# Editing a minibinder against a halobacterial enamine/imine deaminase

The binder covers an acidic, mostly helical surface of the enamine/imine deaminase from Halobacteria, along with an adjoining loop. It is a 93-residue minibinder that meets this surface with its first helix and fourth strand.

Target sequence: MEPVTTDDAPSFTDLYSLPIGQGMIHGETLHAVQLAGDPETGEIVGDTMSEQTEQTLDNIEATLEAGGSSFDDVIKVTVYVTDLDSFDAFNDVYEQYVSEPYPVRCVVEVSNLAATAMVEVAVEAAV

Starting binder: GEYTEYPVLEEFFITPSGKLVEIEIYVEEVEEGDETKYDAKAEFYLYDENGEEVTDNEKAKGVLPFTYNEPLTEEKLQRALATTKKVVNRRFR

In silico complex, binder last:
Amino acid sequence: MEPVTTDDAPSFTDLYSLPIGQGMIHGETLHAVQLAGDPETGEIVGDTMSEQTEQTLDNIEATLEAGGSSFDDVIKVTVYVTDLDSFDAFNDVYEQYVSEPYPVRCVVEVSNLAATAMVEVAVEAAV
Amino acid sequence: GEYTEYPVLEEFFITPSGKLVEIEIYVEEVEEGDETKYDAKAEFYLYDENGEEVTDNEKAKGVLPFTYNEPLTEEKLQRALATTKKVVNRRFR
Repeated sequence: MEPVTTDDAPSFTDLYSLPIGQGMIHGETLHAVQLAGDPETGEIVGDTMSEQTEQTLDNIEATLEAGGSSFDDVIKVTVYVTDLDSFDAFNDVYEQYVSEPYPVRCVVEVSNLAATAMVEVAVEAAV
Repeated sequence: GEYTEYPVLEEFFITPSGKLVEIEIYVEEVEEGDETKYDAKAEFYLYDENGEEVTDNEKAKGVLPFTYNEPLTEEKLQRALATTKKVVNRRFR
């Protein structure tokens, strides 16, 4: 297993001493999970789905790049949102990060996410 | 409700790739049950080297929605603009 780290995404280990890695490579797969944390402070950026999605996907992209991957190598995307009524806003931003052939994807509404997060995204990417 | 007839914010900018883009933000109040929501929509339009809007390509324009539970402030409008610029920079890279 190989941890992936970058200064271009929040590190909750470095910022808050939390047991949360940025990315992990095992075998031929990079795993990354992010929410809309500011890369320097970890505080959630934005109070709309469009704003938080943009920051979340930038954080994922930075993690992918640090692991030698990219959104073109993403095979699976799991999306947790606090309100499915905001799905169109999520999707309008998301479509700027992915290209055909698209990764498989699921979107799930959950009761709560950490702090004021409206969205959290997990990806699996080839390396 | 209805979006404002004129944009409350309008800006032209040059992307890192040298593309000229216009962003217009319109706002409306929307009643949902007993609550009021405040919507902004950021429309963006690509312009060609002659300064004319590109109209023959559906990908040369778009809309990005922002929904708020509180009234729009100048700070919120500037954040919506900044987010839209990042999305536009990706679209037209």

All structures and binding effects here are inferred by computation, and none is measured. Each mutant is made from the running best, initially the starting binder, and compared with it.

## p.Arg93Phe

Binder Arg93, in the terminal loop, only grazes target Gln96. The p.Arg93Phe mutation is predicted to spare affinity and is not kept. Phenylalanine finds no lasting partner, which suggests a peripheral position.

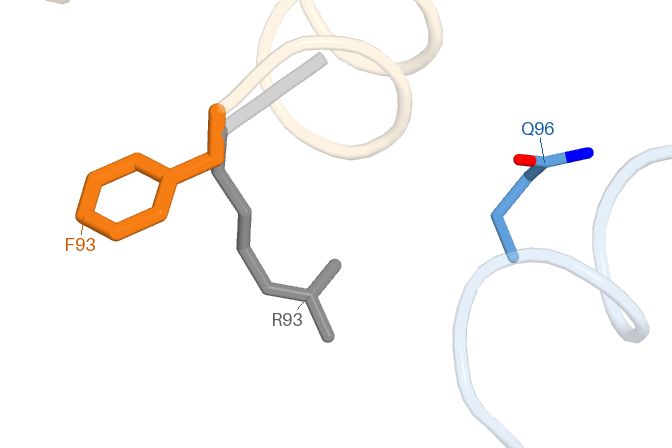
The p.Arg93Phe edit beside target Gln96, with the old side chain gray, the new one orange and target residues blue. In every panel, a dashed line is a polar contact in that particular model; the text follows the consensus of the predictions, so the two can differ.

## p.Arg90Asn

On the binder's helix, Arg90 forms a salt bridge with target Glu61, hydrogen-bonds to the Gln96 backbone and rests against Gln96 and Tyr97. Judged against the running best, the p.Arg90Asn mutant's modelled hold is neither firmer nor looser, and the edit is dropped.

Asparagine hydrogen-bonds to Glu61 and still touches Tyr97. New packing elsewhere, against target Glu54, Asp92 and Val93, may offset the salt bridges lost here and at binder Lys86 and Arg91.

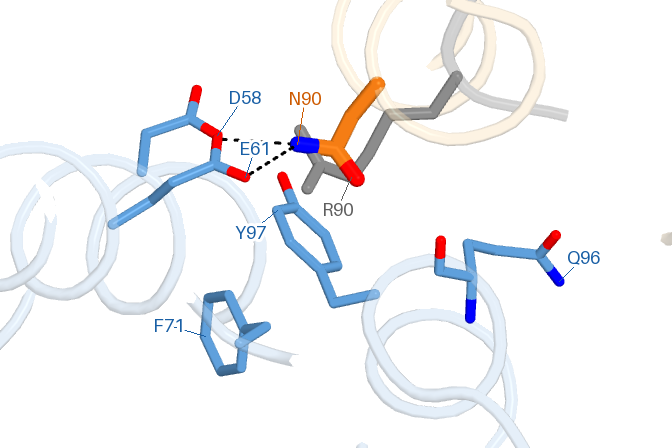
The p.Arg90Asn edit with target Glu61, Gln96 and Tyr97.

## p.Arg91Phe

Arg91, next along the binder's helix, pairs with target Glu95 and hydrogen-bonds to Gln96. Modelling p.Arg91Phe suggests poorer binding, so arginine stays. No reliable bound structure emerges, but a phenyl ring can supply neither polar interaction.

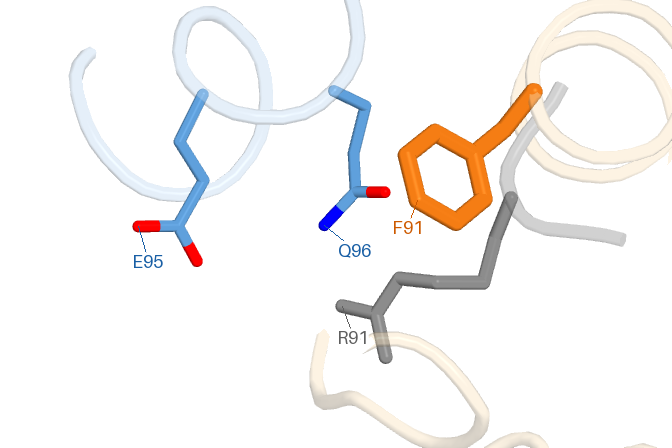
The p.Arg91Phe edit with target Glu95 and Gln96.

## p.Phe66His

Phe66, on the binder's fourth strand, lies against target Thr48, Ser50 and Glu51. The p.Phe66His mutation severely compromises predicted affinity and is discarded. Its placement is uncertain, though the smaller, more polar ring plausibly covers this patch less well.

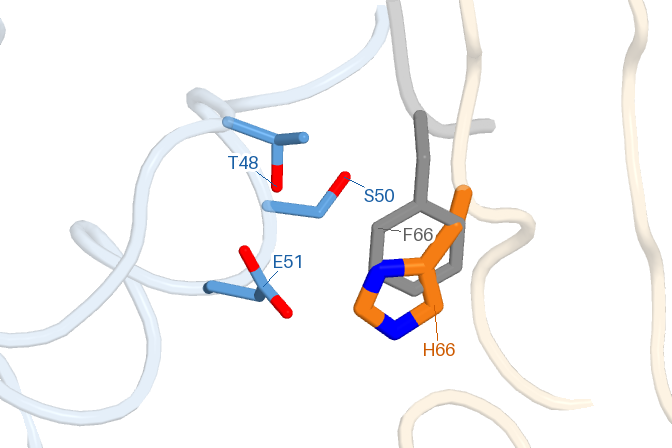
The p.Phe66His edit with target Thr48, Ser50 and Glu51.

## p.Lys86Leu

On the binder's helix, Lys86 leans on target Glu54 and forms a salt bridge with it. The p.Lys86Leu mutant's predicted hold is about that of the running best, which stands. Leucine keeps the packing without the charge, so the salt bridge seems dispensable.

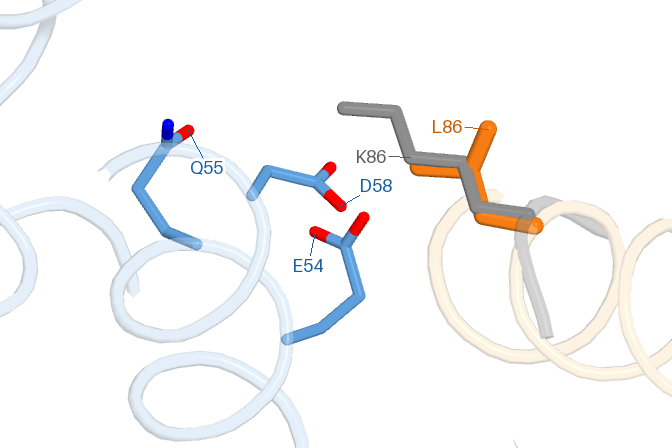
The p.Lys86Leu edit with target Glu54, Gln55 and Asp58.

## p.Phe66Ile

Isoleucine replaces the binder's Phe66 ring over target Thr48, Ser50 and Glu51. Modelling p.Phe66Ile suggests much poorer binding, and phenylalanine stays. There is no dependable complex to inspect, but a shorter side chain that branches near the backbone may lack the necessary reach.

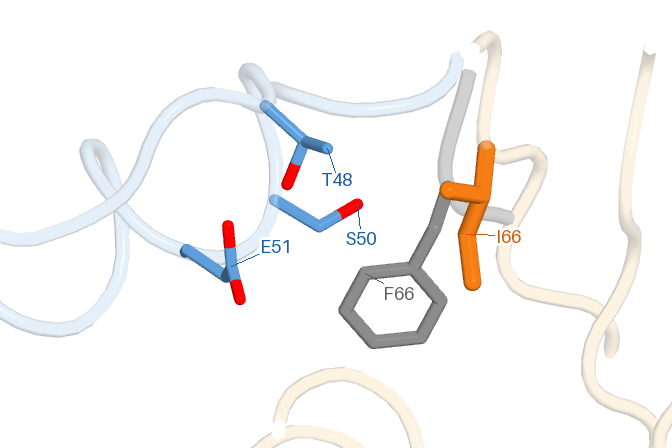
The p.Phe66Ile edit with target Thr48, Ser50 and Glu51.

## p.Phe66Met

Methionine replaces binder Phe66 at the same target patch of Thr48, Ser50 and Glu51. The p.Phe66Met mutation is expected to leave affinity about unchanged and is not kept. Methionine still reaches Thr48 and Glu51. Taken with histidine and isoleucine, this suggests that nonpolar reach matters more than aromaticity.

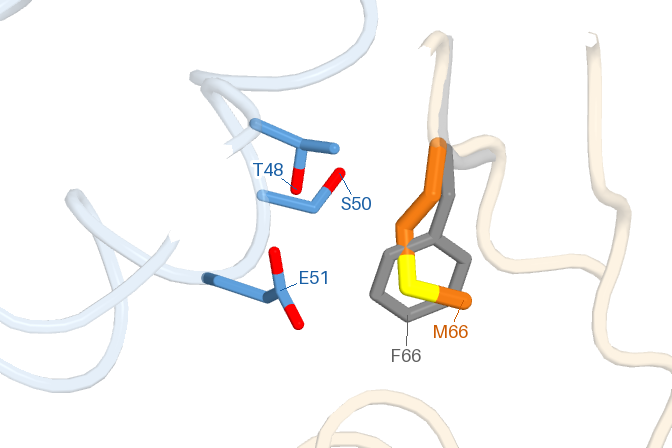
The p.Phe66Met edit with target Thr48, Ser50 and Glu51.

## p.Tyr68Phe

Tyr68, also on the binder's fourth strand, touches Asp47 and Thr48 in the target's loop. Judged against the running best, the p.Tyr68Phe mutant's computed hold is firmer, and the edit is carried forward.

The ring now touches only Thr48. Binder Arg79 gains packing against target Glu51, while binder Arg90 loses its packing against Gln96. Removing the hydroxyl may avoid the cost of stripping water from a polar group that has no hydrogen bond to the target.

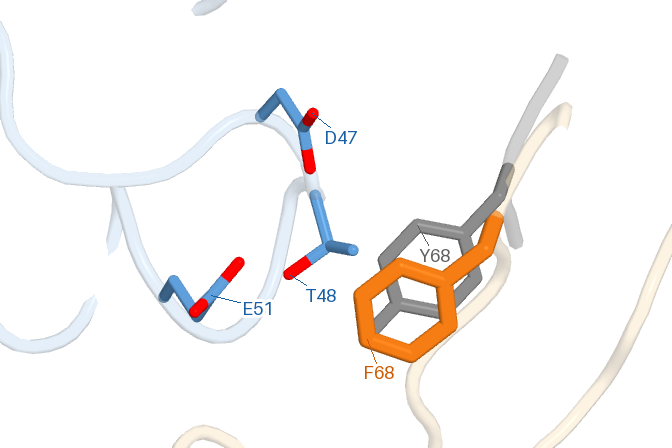
The p.Tyr68Phe edit with target Asp47, Thr48 and Glu51.

## p.Pro65Lys

Binder Pro65, on the same strand, makes a backbone hydrogen bond to target Ser50 and, in the running best, touches Ala89 and Asp92. Modelling p.Pro65Lys suggests better binding, and the edit joins p.Tyr68Phe.

Lysine keeps the hydrogen bond but loses the packing, so contacts do not explain the gain. A positive charge near an acidic surface may help.

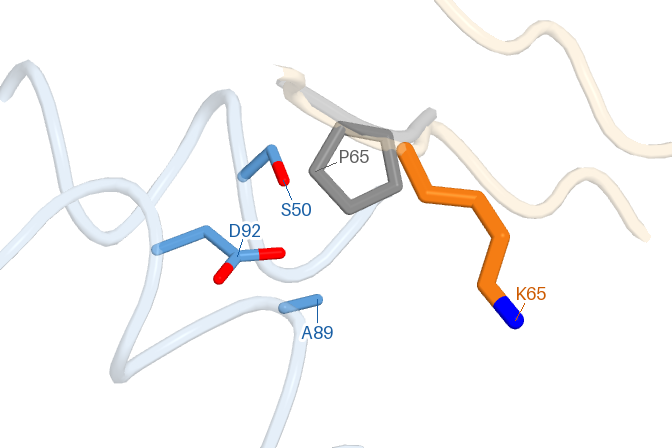
The p.Pro65Lys edit with target Ser50, Ala89 and Asp92.

## p.Arg90Phe

Binder Arg90 now lies against target Glu61 and Tyr97, retaining its salt bridge to Glu61 and its bond to the Gln96 backbone. The p.Arg90Phe mutation boosts predicted affinity and enters the running best.

Phenylalanine gives up both polar links but still covers Glu61 and Tyr97, and Phe44 on the binder's third strand now meets target Gln96. As asparagine also suggests, charge appears optional here, and a ring may pack better beside tyrosine.

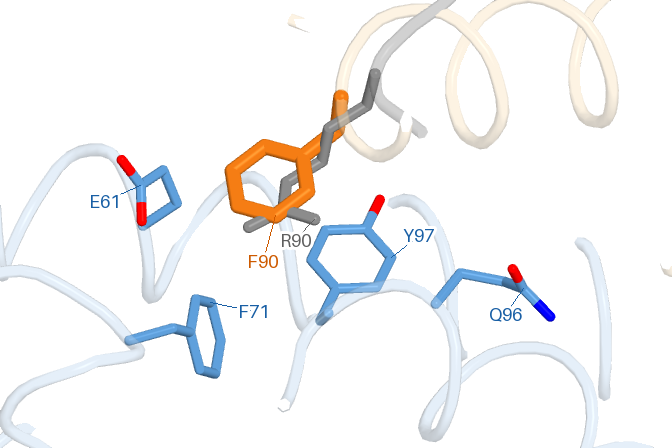
The p.Arg90Phe edit with target Glu61, Phe71, Gln96 and Tyr97.

## p.Val87Asn

In the running best, Val87 on the binder's helix contacts target Glu54 and Gln96. The p.Val87Asn mutant's predicted hold is far looser, so valine stays.

Asparagine still touches Gln96 and hydrogen-bonds to target Glu54 and the Val93 backbone, while binder Lys86 gains a salt bridge to Asp58. However, binder Phe44 and Thr83 lose contact with target Gln96 and Glu51, respectively. The new bonds probably fail to repay the lost packing and the burial of an amide.

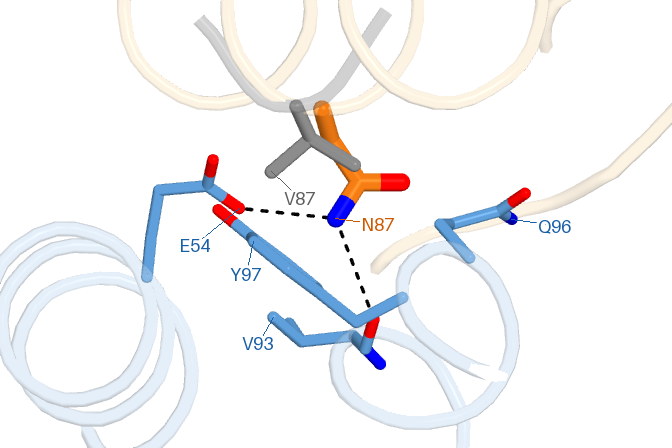
The p.Val87Asn edit with target Glu54, Val93 and Gln96.

## p.Lys65Leu

Binder Lys65 contacts the target through a backbone hydrogen bond to Ser50. Modelling p.Lys65Leu suggests much poorer binding, and lysine is retained. The binder shifts, the bond disappears and leucine merely brushes target Asp47. Lost charge is unlikely to be the whole reason, since uncharged proline supports that bond.

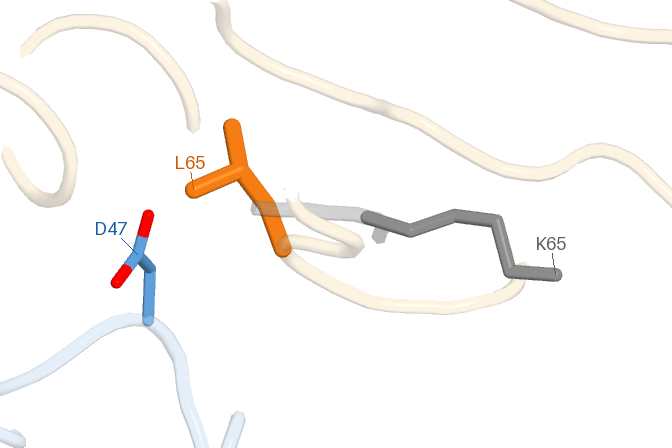
The p.Lys65Leu edit near target Asp47, with the old binder laid onto the new pose.

## p.Arg79Tyr

Arg79, on the binder's helix, forms salt bridges with target Asp47 and Glu51 and lies along the latter. The p.Arg79Tyr mutation sharply reduces computed affinity and is dropped. The mutant cannot be placed reliably, but losing the charge that pairs with both acids is a likely cause.

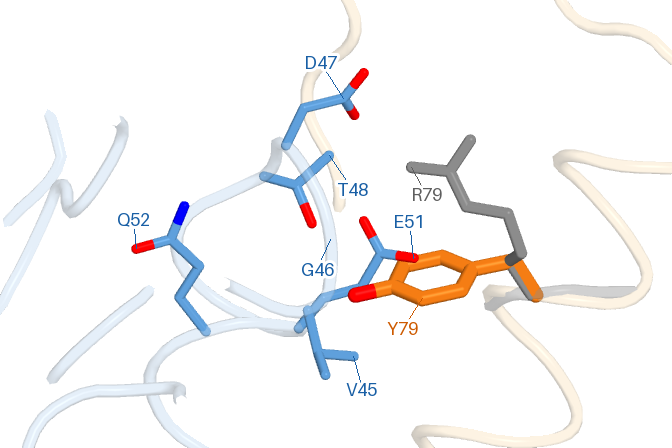
The p.Arg79Tyr mutant laid onto the earlier design's pose, near target Asp47, Thr48 and Glu51.

## p.Arg79Thr

Threonine replaces binder Arg79, the partner of target Asp47 and Glu51. Judged against the running best, the p.Arg79Thr mutant's modelled hold is far looser, and arginine stays. Its bound geometry is unresolved. Large and small neutral replacements both fare badly, pointing to a need for charge and reach.

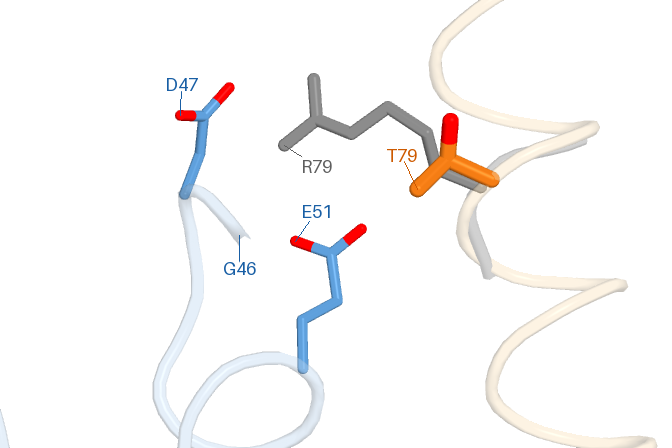
The p.Arg79Thr edit with target Gly46, Asp47 and Glu51.

## p.Val87Arg

Arginine replaces binder Val87 against target Glu54 and Gln96. Modelling p.Val87Arg suggests far poorer binding, and the edit is discarded. No trustworthy arrangement emerges. Together with asparagine, the result suggests a snug site suited to a compact nonpolar group.

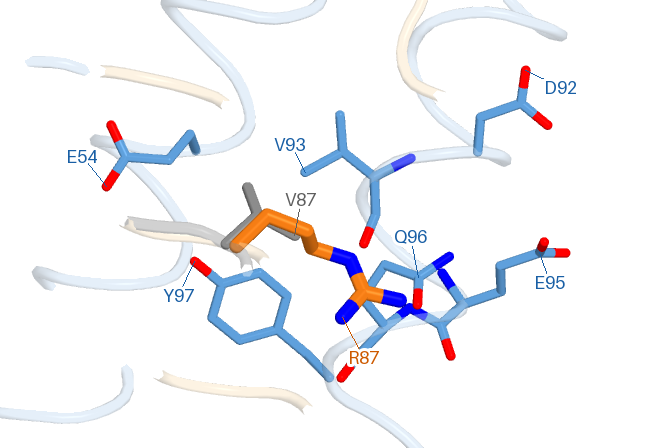
The p.Val87Arg mutant laid onto the earlier design's pose, near target Glu54, Val93 and Gln96.

## p.Thr83Arg

Thr83, on the same face of the binder's helix, sits against target Glu51 and Glu54. The p.Thr83Arg mutation greatly compromises predicted affinity, so threonine stays. The new contacts are uncertain, but crowding may outweigh any attraction to the acids.

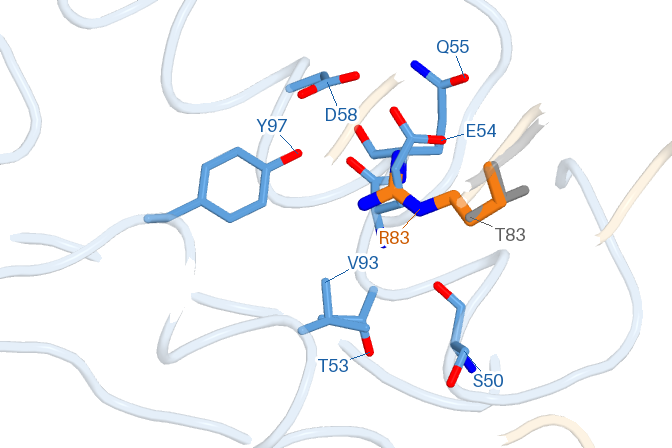
The p.Thr83Arg mutant laid onto the earlier design's pose, near target Ser50, Thr53 and Glu54.

## p.Lys86Arg

In the running best, binder Lys86 touches target Glu54 without a salt bridge. The p.Lys86Arg mutant's predicted hold is looser, and lysine stays. Arginine keeps the contact and adds a salt bridge to Glu54, so the contacts leave the loss unexplained.

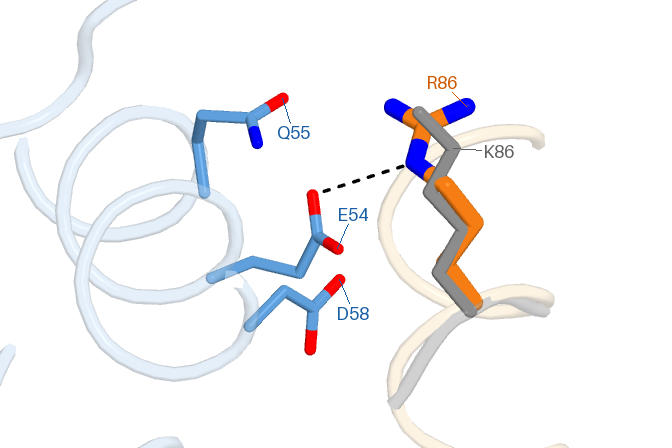
The p.Lys86Arg edit with target Glu54, Gln55 and Asp58.

## The design with p.Pro65Lys, p.Tyr68Phe and p.Arg90Phe

The best design overall carries these three edits. It is predicted to bind far better than the starting binder, and its interface is modelled with confidence.

Final binder: GEYTEYPVLEEFFITPSGKLVEIEIYVEEVEEGDETKYDAKAEFYLYDENGEEVTDNEKAKGVLKFTFNEPLTEEKLQRALATTKKVVNFRFR

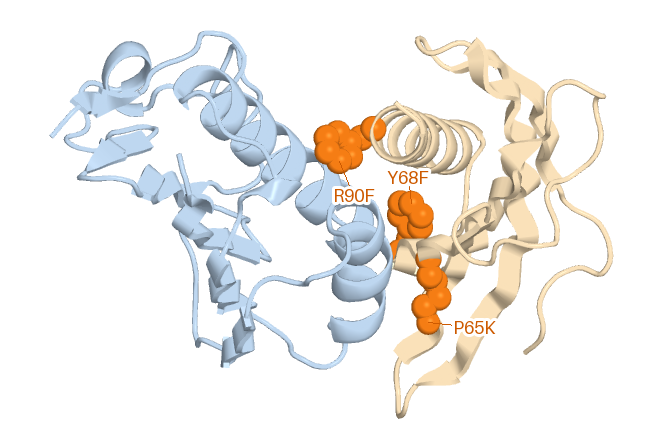
The whole final complex, with the target pale blue, the binder pale orange and side chains that differ from the start as orange spheres.

## What this target wants from a binder

On the binder's helix, the predictions favor arginine at 79 to pair with target Asp47 and Glu51, compact Thr83 and nonpolar Val87 against target Glu54, and phenylalanine at 90 beside target Glu61 and Tyr97. They also prefer Arg91, which hydrogen-bonds to target Gln96, over phenylalanine. Binder position 86 tolerates leucine in the starting design, while arginine there sets back the final one.

On the binder's strand, they favor lysine at 65 with its backbone bond to target Ser50, phenylalanine or methionine at 66, and phenylalanine at 68 against target Thr48.

They argue against neutral replacements at binder position 79, histidine or isoleucine at 66, leucine at 65 and polar groups at 87. Acidic as this surface is, introducing arginine at 83, 86 or 87 weakens predicted binding, so local fit appears to matter more than added charge.